# Mutating a minibinder against the metalloregulation DNA-binding stress protein

How can a small helical binder hold on to a surface where charged side chains, polar groups and small nonpolar patches lie side by side? This site on the metalloregulation DNA-binding stress protein poses that problem: covering its nonpolar atoms also takes water away from neighbours that need hydrogen bonds or opposite charges. All structures and binding outcomes here are computed predictions, not measurements.

Target sequence: MAKKLDPKQKRAAVERRKRPLATPTDLAQAATRDISAALNQLLADVFALYLKTKNFHWHVSGPHFRDYHLMLDEQGDELFAMTDALAERVRKIGGTTLRSIGHIARMQRVLDNDADYVQPLDMLAELRDDNKALAAALREAHDITDEYHDIASSSLIENWIDETEKRTWFLFEASRQADSTGH

Starting binder, 65 residues: QETIEELRAILRDLERQMRDLKRDANSPAKKEDRANRFGQNELDIEMALLELQYRMAAAKLAKLL

Here is the predicted structure of the unmutated complex.
């Protein structure tokens, strides 16, 4: 049947899992801790937003299906690429990052949407608001990286703010209703 | 723009969350999970975030006092 580890073998396995992953850095230990904390919070948010964007990409319907399906796929690709860059930046500055879906779910601030049906314009409006909130969260993280003079992290965040604001803009324009006066 | 009262409430809630996190991390179920798949790193990451949020809120409160 299943092989059972004795208590000494279990302790040895636990100790090996605790091996330090602290990449050497010239940043102070407080800088690594605070910046990693901010970036790990963002990582959880971005994973959740990625999944919701893909959810809406899979489930979008209606007369503008192709436009929305393709736009959401492109936005999903951007968000997914951002996850690797976030996680690797944490490692580059000497921190460690999230390892599981369960940990993401405990930390994410982006709300899930498990509704059976979401109207297409409601999908876009929800994602627009989520991306706007992510841009604000990126600004908060930027304040922290600036305080510690972590120029490379600040530079990444500046690029992510612009990309996030572009997603917000596209979702805003696509979610607008036509003027009902017939113009 | 949080008020003094709002910032004090945030600080109390963050203290509660940090206590709850330590308590949950020490539960028998969580200790067994650390041996198999749920490690000390998860506690460290979550605690670091709570401590950062606490420092930021305390700094905001100090500026208002």
């Amino acid at each position: 049947m299943a092989k059972k580890l004795d208590p000494k073998q279990k302790r040895a396995a636990v100790e090996r899992r605790k091996r330090p992953l602290a990449t050497p850095t010239d940043l102070a230990q407080a800088a690594t801790r605070d910046i990693s904390a901010a970036l790990n919070q963002l990582l959880a948010d971005v994973f959740a937003l990625y999944l919701k964007t893909k959810n809406f990409h899979w489930h979008v319907s209606g007369p503008h299906f192709r436009d929305y399906h393709l736009m959401l796929d492109e936005q999903g690709d951007e968000l997914f690429a951002m996850t690797d860059a976030l996680a690797e930046r944490v490692r580059k500055i000497g921190g460690t990052t999230l390892r599981s879906i369960g940990h993401i779910a405990r930390m994410q601030r982006v709300l899930d949407n498990d509704a059976d049906y979401v109207q297409p314009l409601d999908m876009l409006a929800e994602l627009r608001d989520d991306n706007k909130a992510l841009a604000a969260a990126l600004r908060e993280a930027h304040d922290i990286t600036d305080e510690y003079h972590d120029i490379a992290s600040s530079s990444l965040i500046e690029n992510w703010i612009d990309e996030t604001e572009k997603r917000t803009w596209f979702l805003f324009e696509a979610s607008r209703q036509a003027d009902s006066t017939g113009h | 723009q949080e008020t003094i009262e709002e910032l004090r409430a945030i600080l109390r809630d963050l203290e509660r969350q940090m206590r709850d996190l330590k308590r949950d991390a020490n539960s028998p179920a969580k200790k067994e999970d650390r041996a198999n798949r749920f490690g000390q790193n998860e506690l460290d990451i979550e605690m670091a975030l709570l401590e950062l949020q606490y420092r930021m809120a305390a700094a905001k409160l100090a500026k208002l006092l």

The binder's third helix makes most of the starting contacts, running from target T96, R99, H103 and R106 to target R33 and D34. Its second helix reaches target R17. Each variant is compared with the working design, the best so far.

## E42D/I45F/E46V

Is E42D/I45F/E46V likely to improve, impair or maintain binding?

Prediction: It likely impairs binding. Binder E42 and E46 form salt bridges with target R106, while binder I45 nestles among target N40, T97, L98, H103 and M107. The variant cannot be placed reliably, so weaker charge pairing and crowding by phenylalanine are only possible explanations.

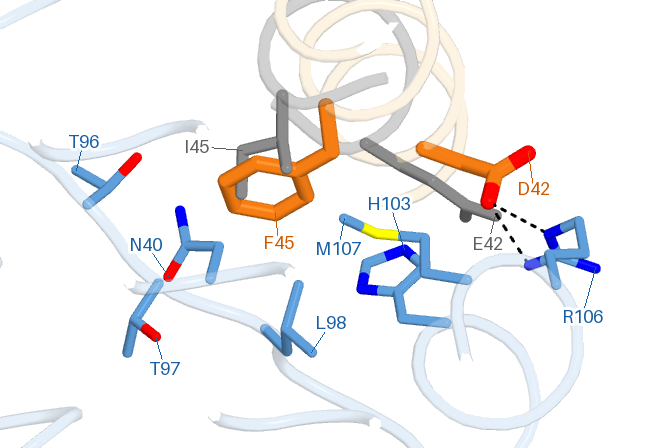
I45F and E42D near target T97, H103, R106 and M107, with old side chains gray, new ones orange and target residues blue. Each close-up shows one of several predicted models, with close polar atoms joined by dashes; the description keeps to bonds found in a majority of the models.

## A35T/E42L/M47S

Does A35T/E42L/M47S lose affinity for the target?

Prediction: Yes, affinity is expected to fall. Binder A35 and M47 only graze the target, whereas E42 pairs with target R106, a salt bridge that leucine cannot make. With no dependable model of the new complex, the cause remains open.

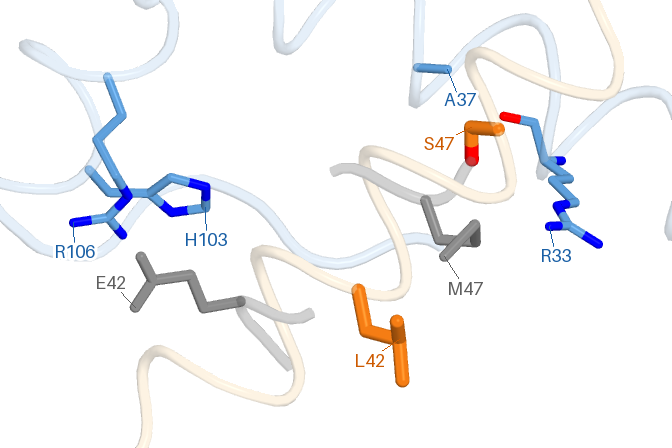
E42L and M47S, laid onto the earlier design's pose, near target R33, H103 and R106.

## R37G

How does R37G change binding?

Prediction: It greatly boosts modelled binding, and the variant becomes the working design. This binder loop residue makes only glancing contact as either arginine or glycine, but its neighbours gain: A35 forms a backbone hydrogen bond with target K18, and F38 settles against target R17. Glycine may let the loop bend closer, and it removes a positive charge beside a positive patch.

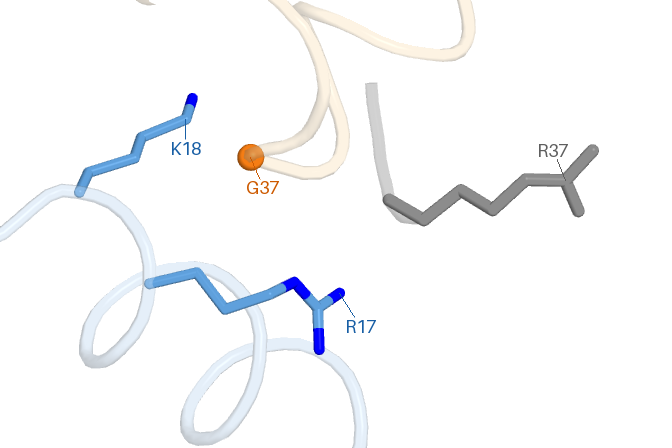
R37G near target R17 and K18, with the old binder laid onto the new pose.

## N41H

What is the binding consequence of N41H?

Prediction: None. Binder N41, on the third helix, hydrogen-bonds to target T96 and R99 and the backbone of T97. Histidine keeps only the packing against R99, and the contacts do not explain why this costs so little. The working design keeps N41.

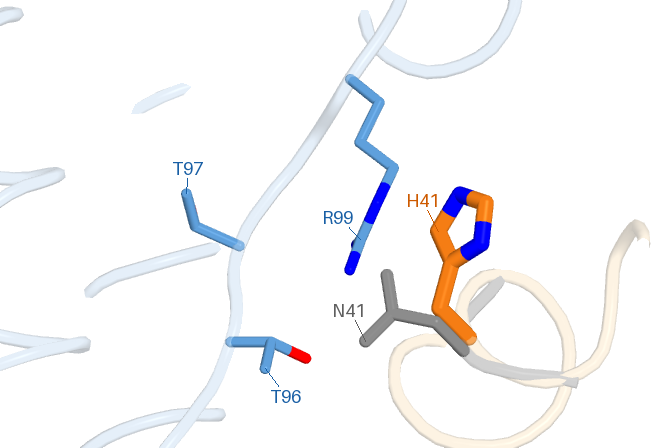
N41H beside target T96, T97 and R99.

## E42P/L52W

What does E42P/L52W do to affinity?

Prediction: It sharply lowers predicted affinity. Binder E42 contacts target H103 and R106, and binder L52 lies against target D34, A37 and A38. No reliable arrangement emerges for the variant. Proline may distort the helix and tryptophan may be too large, but their effects cannot be separated.

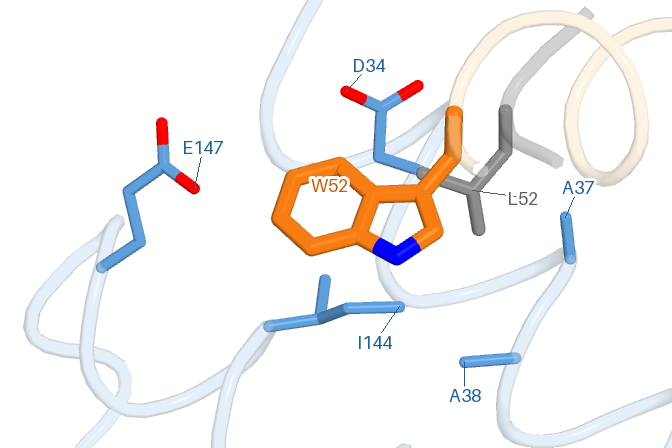
L52W among target D34, A37, A38 and I144.

## N36Q

In the model, does N36Q tighten or loosen the complex?

Prediction: Neither, and N36 stays. This residue on the binder's second helix makes a backbone hydrogen bond with target R17 before and after, which probably explains why side-chain length matters little.

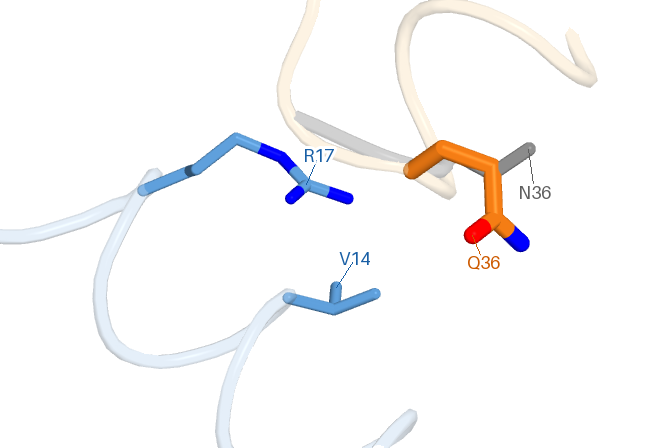
N36Q near target V14 and R17.

## K31R/I45Q

Should K31R/I45Q improve, impair or maintain binding?

Prediction: It likely improves binding, and both mutations are carried forward. Binder Q45 trades some of isoleucine's packing for hydrogen bonds to the target's T96 side chain and the T96 and T97 backbone. Binder N41 loses its bonds to those threonines, while binder Q53 gains one to target Q41. Position 31, on the second helix, has no lasting contact either way, so Q45 is the likelier contributor, though it is not tested alone.

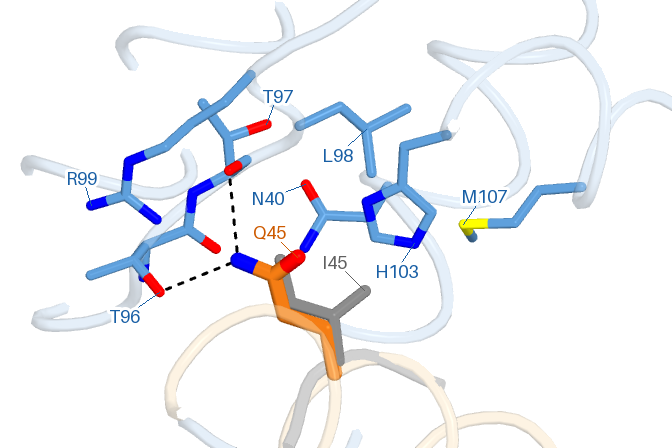
I45Q among target N40, T96, T97, H103 and M107.

## Q45I/E46S/L49A

Does Q45I/E46S/L49A lose affinity?

Prediction: No, it gains computed affinity and becomes the working design. The restored binder I45 packs against target N40, T97, H103 and M107, and binder N41 recovers its threonine bonds. Binder S46 keeps a hydrogen bond to target H103 but gives up the salt bridge to R106. Binder A49 merely brushes target A37 and Q41, where leucine rested. Smaller side chains may help the helix settle, but the contacts do not clearly explain the gain.

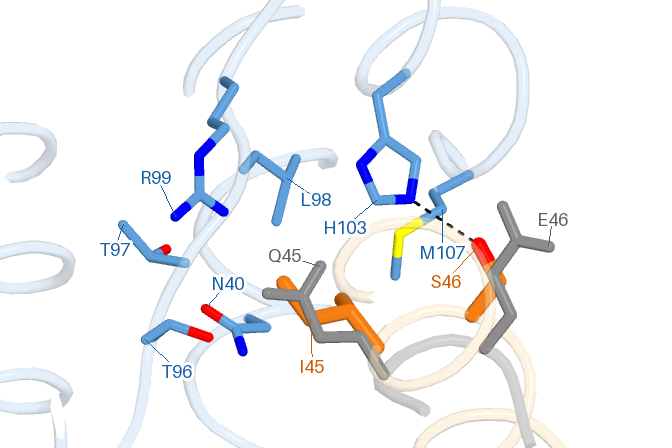
Q45I and E46S near target N40, T97, H103 and M107.

## N41W

How does N41W change binding?

Prediction: It severely erodes modelled binding. Tryptophan exchanges the hydrogen bonds to target T96 and T97 for packing against target L98, R99 and H103. Histidine loses those bonds without harm, so bulk is the more plausible problem.

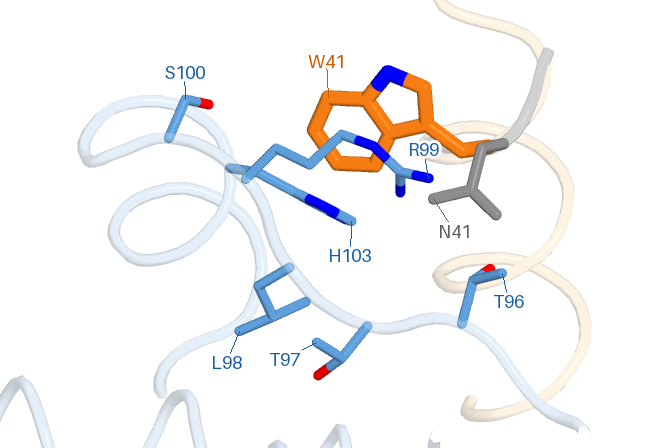
N41W beside target T96, T97, L98, R99 and H103.

## R55H/K60Y

Which word describes the effect of R55H/K60Y on binding?

Prediction: Decline, and a large one. On the binder's third helix, R55 forms a salt bridge with target D34, and K60 forms one with target E140. Neither replacement holds a steady contact. Losing the charge pairs probably explains the drop, though the share of each is unknown.

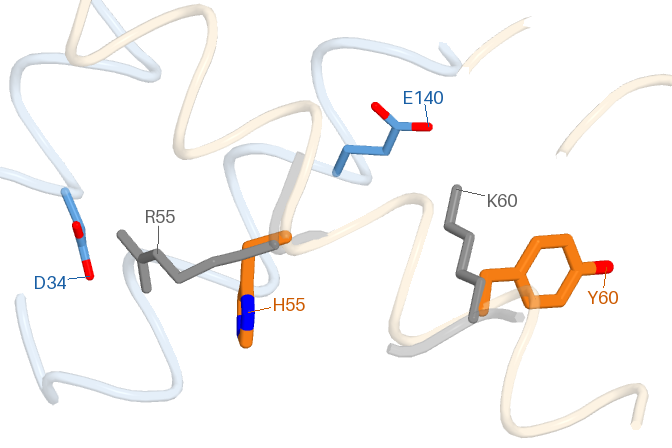
R55H and K60Y with target D34 and E140.

## F38Y

What does F38Y do to affinity?

Prediction: It leaves predicted affinity about the same, so F38 stays. Either ring on this binder loop lies against target R17. Tyrosine adds a hydrogen bond to that arginine, perhaps merely replacing one that water supplies.

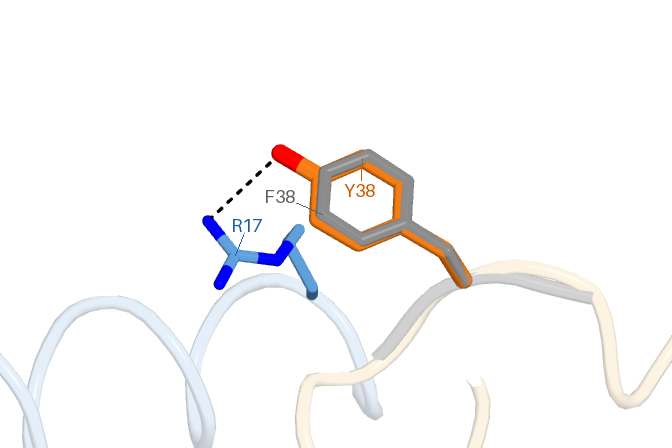
F38Y beside target R17.

## E42T

Does E42T tighten or loosen the modelled complex?

Prediction: Neither, and E42 is retained. Threonine still leans on target H103, but the salt bridge to target R106 disappears, as do binder N41's bonds to target T96 and T97. These polar contacts appear dispensable in this working design.

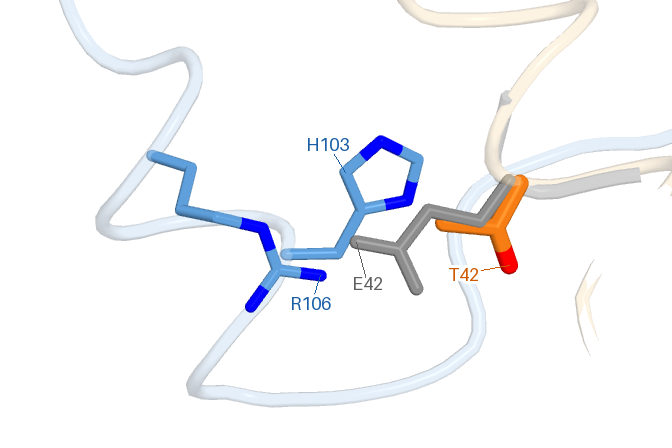
E42T near target H103 and R106.

## L52Q

Is L52Q expected to improve, impair or maintain binding?

Prediction: It likely impairs binding. Binder L52 covers target D34, A37 and A38. Glutamine hydrogen-bonds to the backbone of D34 and A38 and also reaches target I144. The extra contacts may not repay the cost of stripping water from an amide over this largely nonpolar patch.

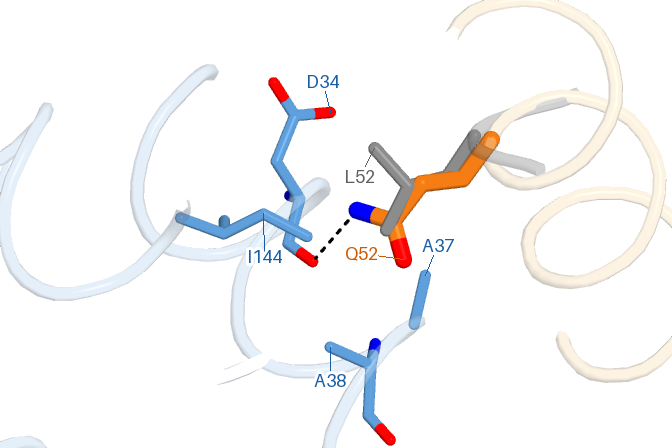
L52Q among target D34, A37, A38 and I144.

## N36Q on the current working design

Does N36Q lose affinity in this setting?

Prediction: No, computed affinity is preserved. The backbone hydrogen bond to target R17 again survives, and the longer side chain offers no evident advantage. The binder keeps N36.

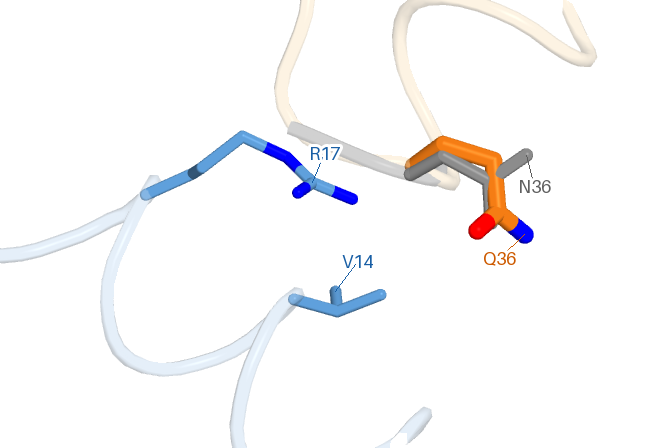
N36Q alongside target V14 and R17.

## N41A/E42A/I45Q

How does N41A/E42A/I45Q alter binding?

Prediction: It leaves modelled binding much as it is and is not adopted. Binder A41 loses the bonds to target T96 and T97, but binder Q45 makes its own, possibly compensating. Binder A42 gives up the salt bridge to target R106 while staying against target H103 and adding a backbone hydrogen bond there.

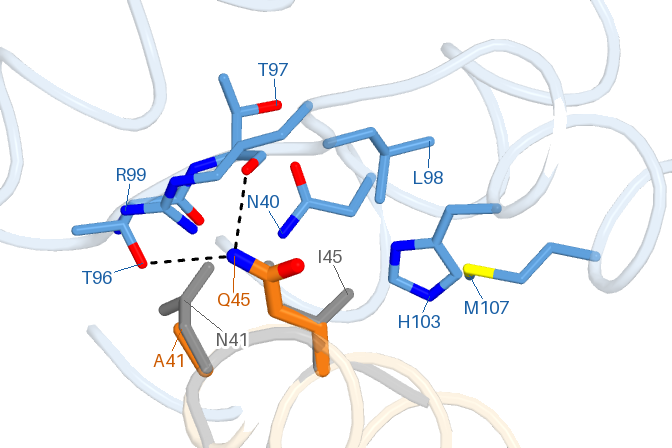
I45Q and N41A near target T96, T97, R99 and H103.

## E42D/S46N/R55M

What does E42D/S46N/R55M mean for binding?

Prediction: Decline, by a wide margin. Binder D42 and N46 preserve their predecessors' contacts in the target's H103 and R106 patch. Binder M55, being uncharged, loses the salt bridge and only skims target D34 and I144. That makes R55M the leading suspect, although binder I45 also shifts its packing from target N40 to L98.

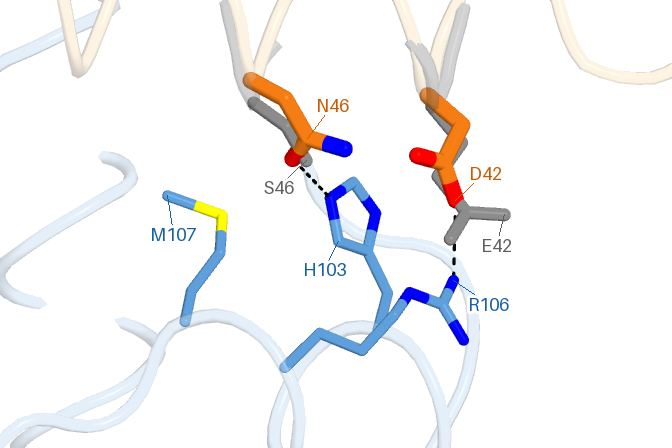
E42D and S46N near target H103, R106 and M107.

## N36D/A49L/R55N

What happens to affinity with N36D/A49L/R55N?

Prediction: Expected affinity falls steeply. Binder D36 keeps the backbone bond to target R17, and binder L49 rests on target Q41, but binder N55 no longer reaches target D34. Hydrogen bonds from binder S46 to target H103 and binder Q53 to target Q41 also vanish. Both the missing salt bridge and the added bulk at 49 could contribute.

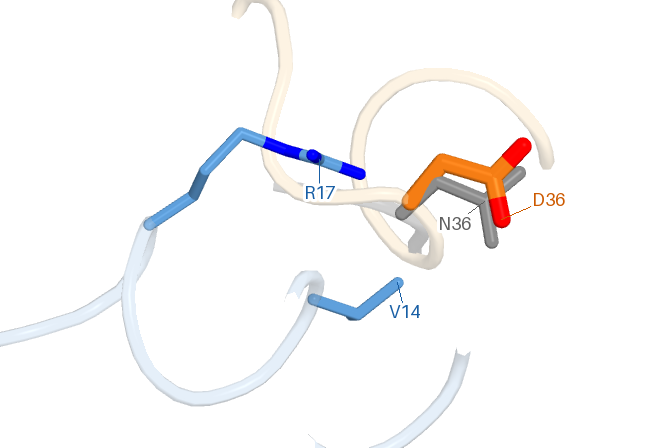
N36D near target V14 and R17.

## Which design comes out on top?

The best design carries K31R/R37G/E46S/L49A. It is predicted to bind far better than the start, and its interface is modelled with confidence.

Final sequence: QETIEELRAILRDLERQMRDLKRDANSPAKREDRANGFGQNELDISMAALELQYRMAAAKLAKLL

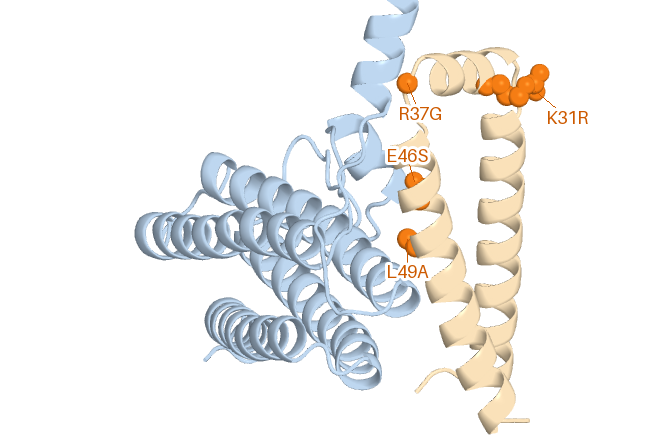
The whole final complex, with the target pale blue, the binder pale orange and side chains that differ from the start as orange spheres.

## What does this target want from a binder?

The predictions favor a helix that combines moderate nonpolar side chains with positive charges. Binder L52 suits the patch at target A37 and A38 better than glutamine does, while binder R55 and K60 pair with target D34 and E140. Every variant that replaces R55 fares far worse, though none changes it alone.

Near target T96 and T97, the models accept an amide at binder 41 with isoleucine at 45, or glutamine at 45 making the bonds instead. Small residues at binder 46 and 49 are favored in combination with I45, and position 42 need not be acidic. Beside target R17 and K18, glycine at binder 37 gives the clearest single gain, with either phenylalanine or tyrosine at 38.

The predictions argue against arginine at binder 37, tryptophan at 41, glutamine at 52, proline at 42 combined with tryptophan at 52, and giving up the positive charge at 55.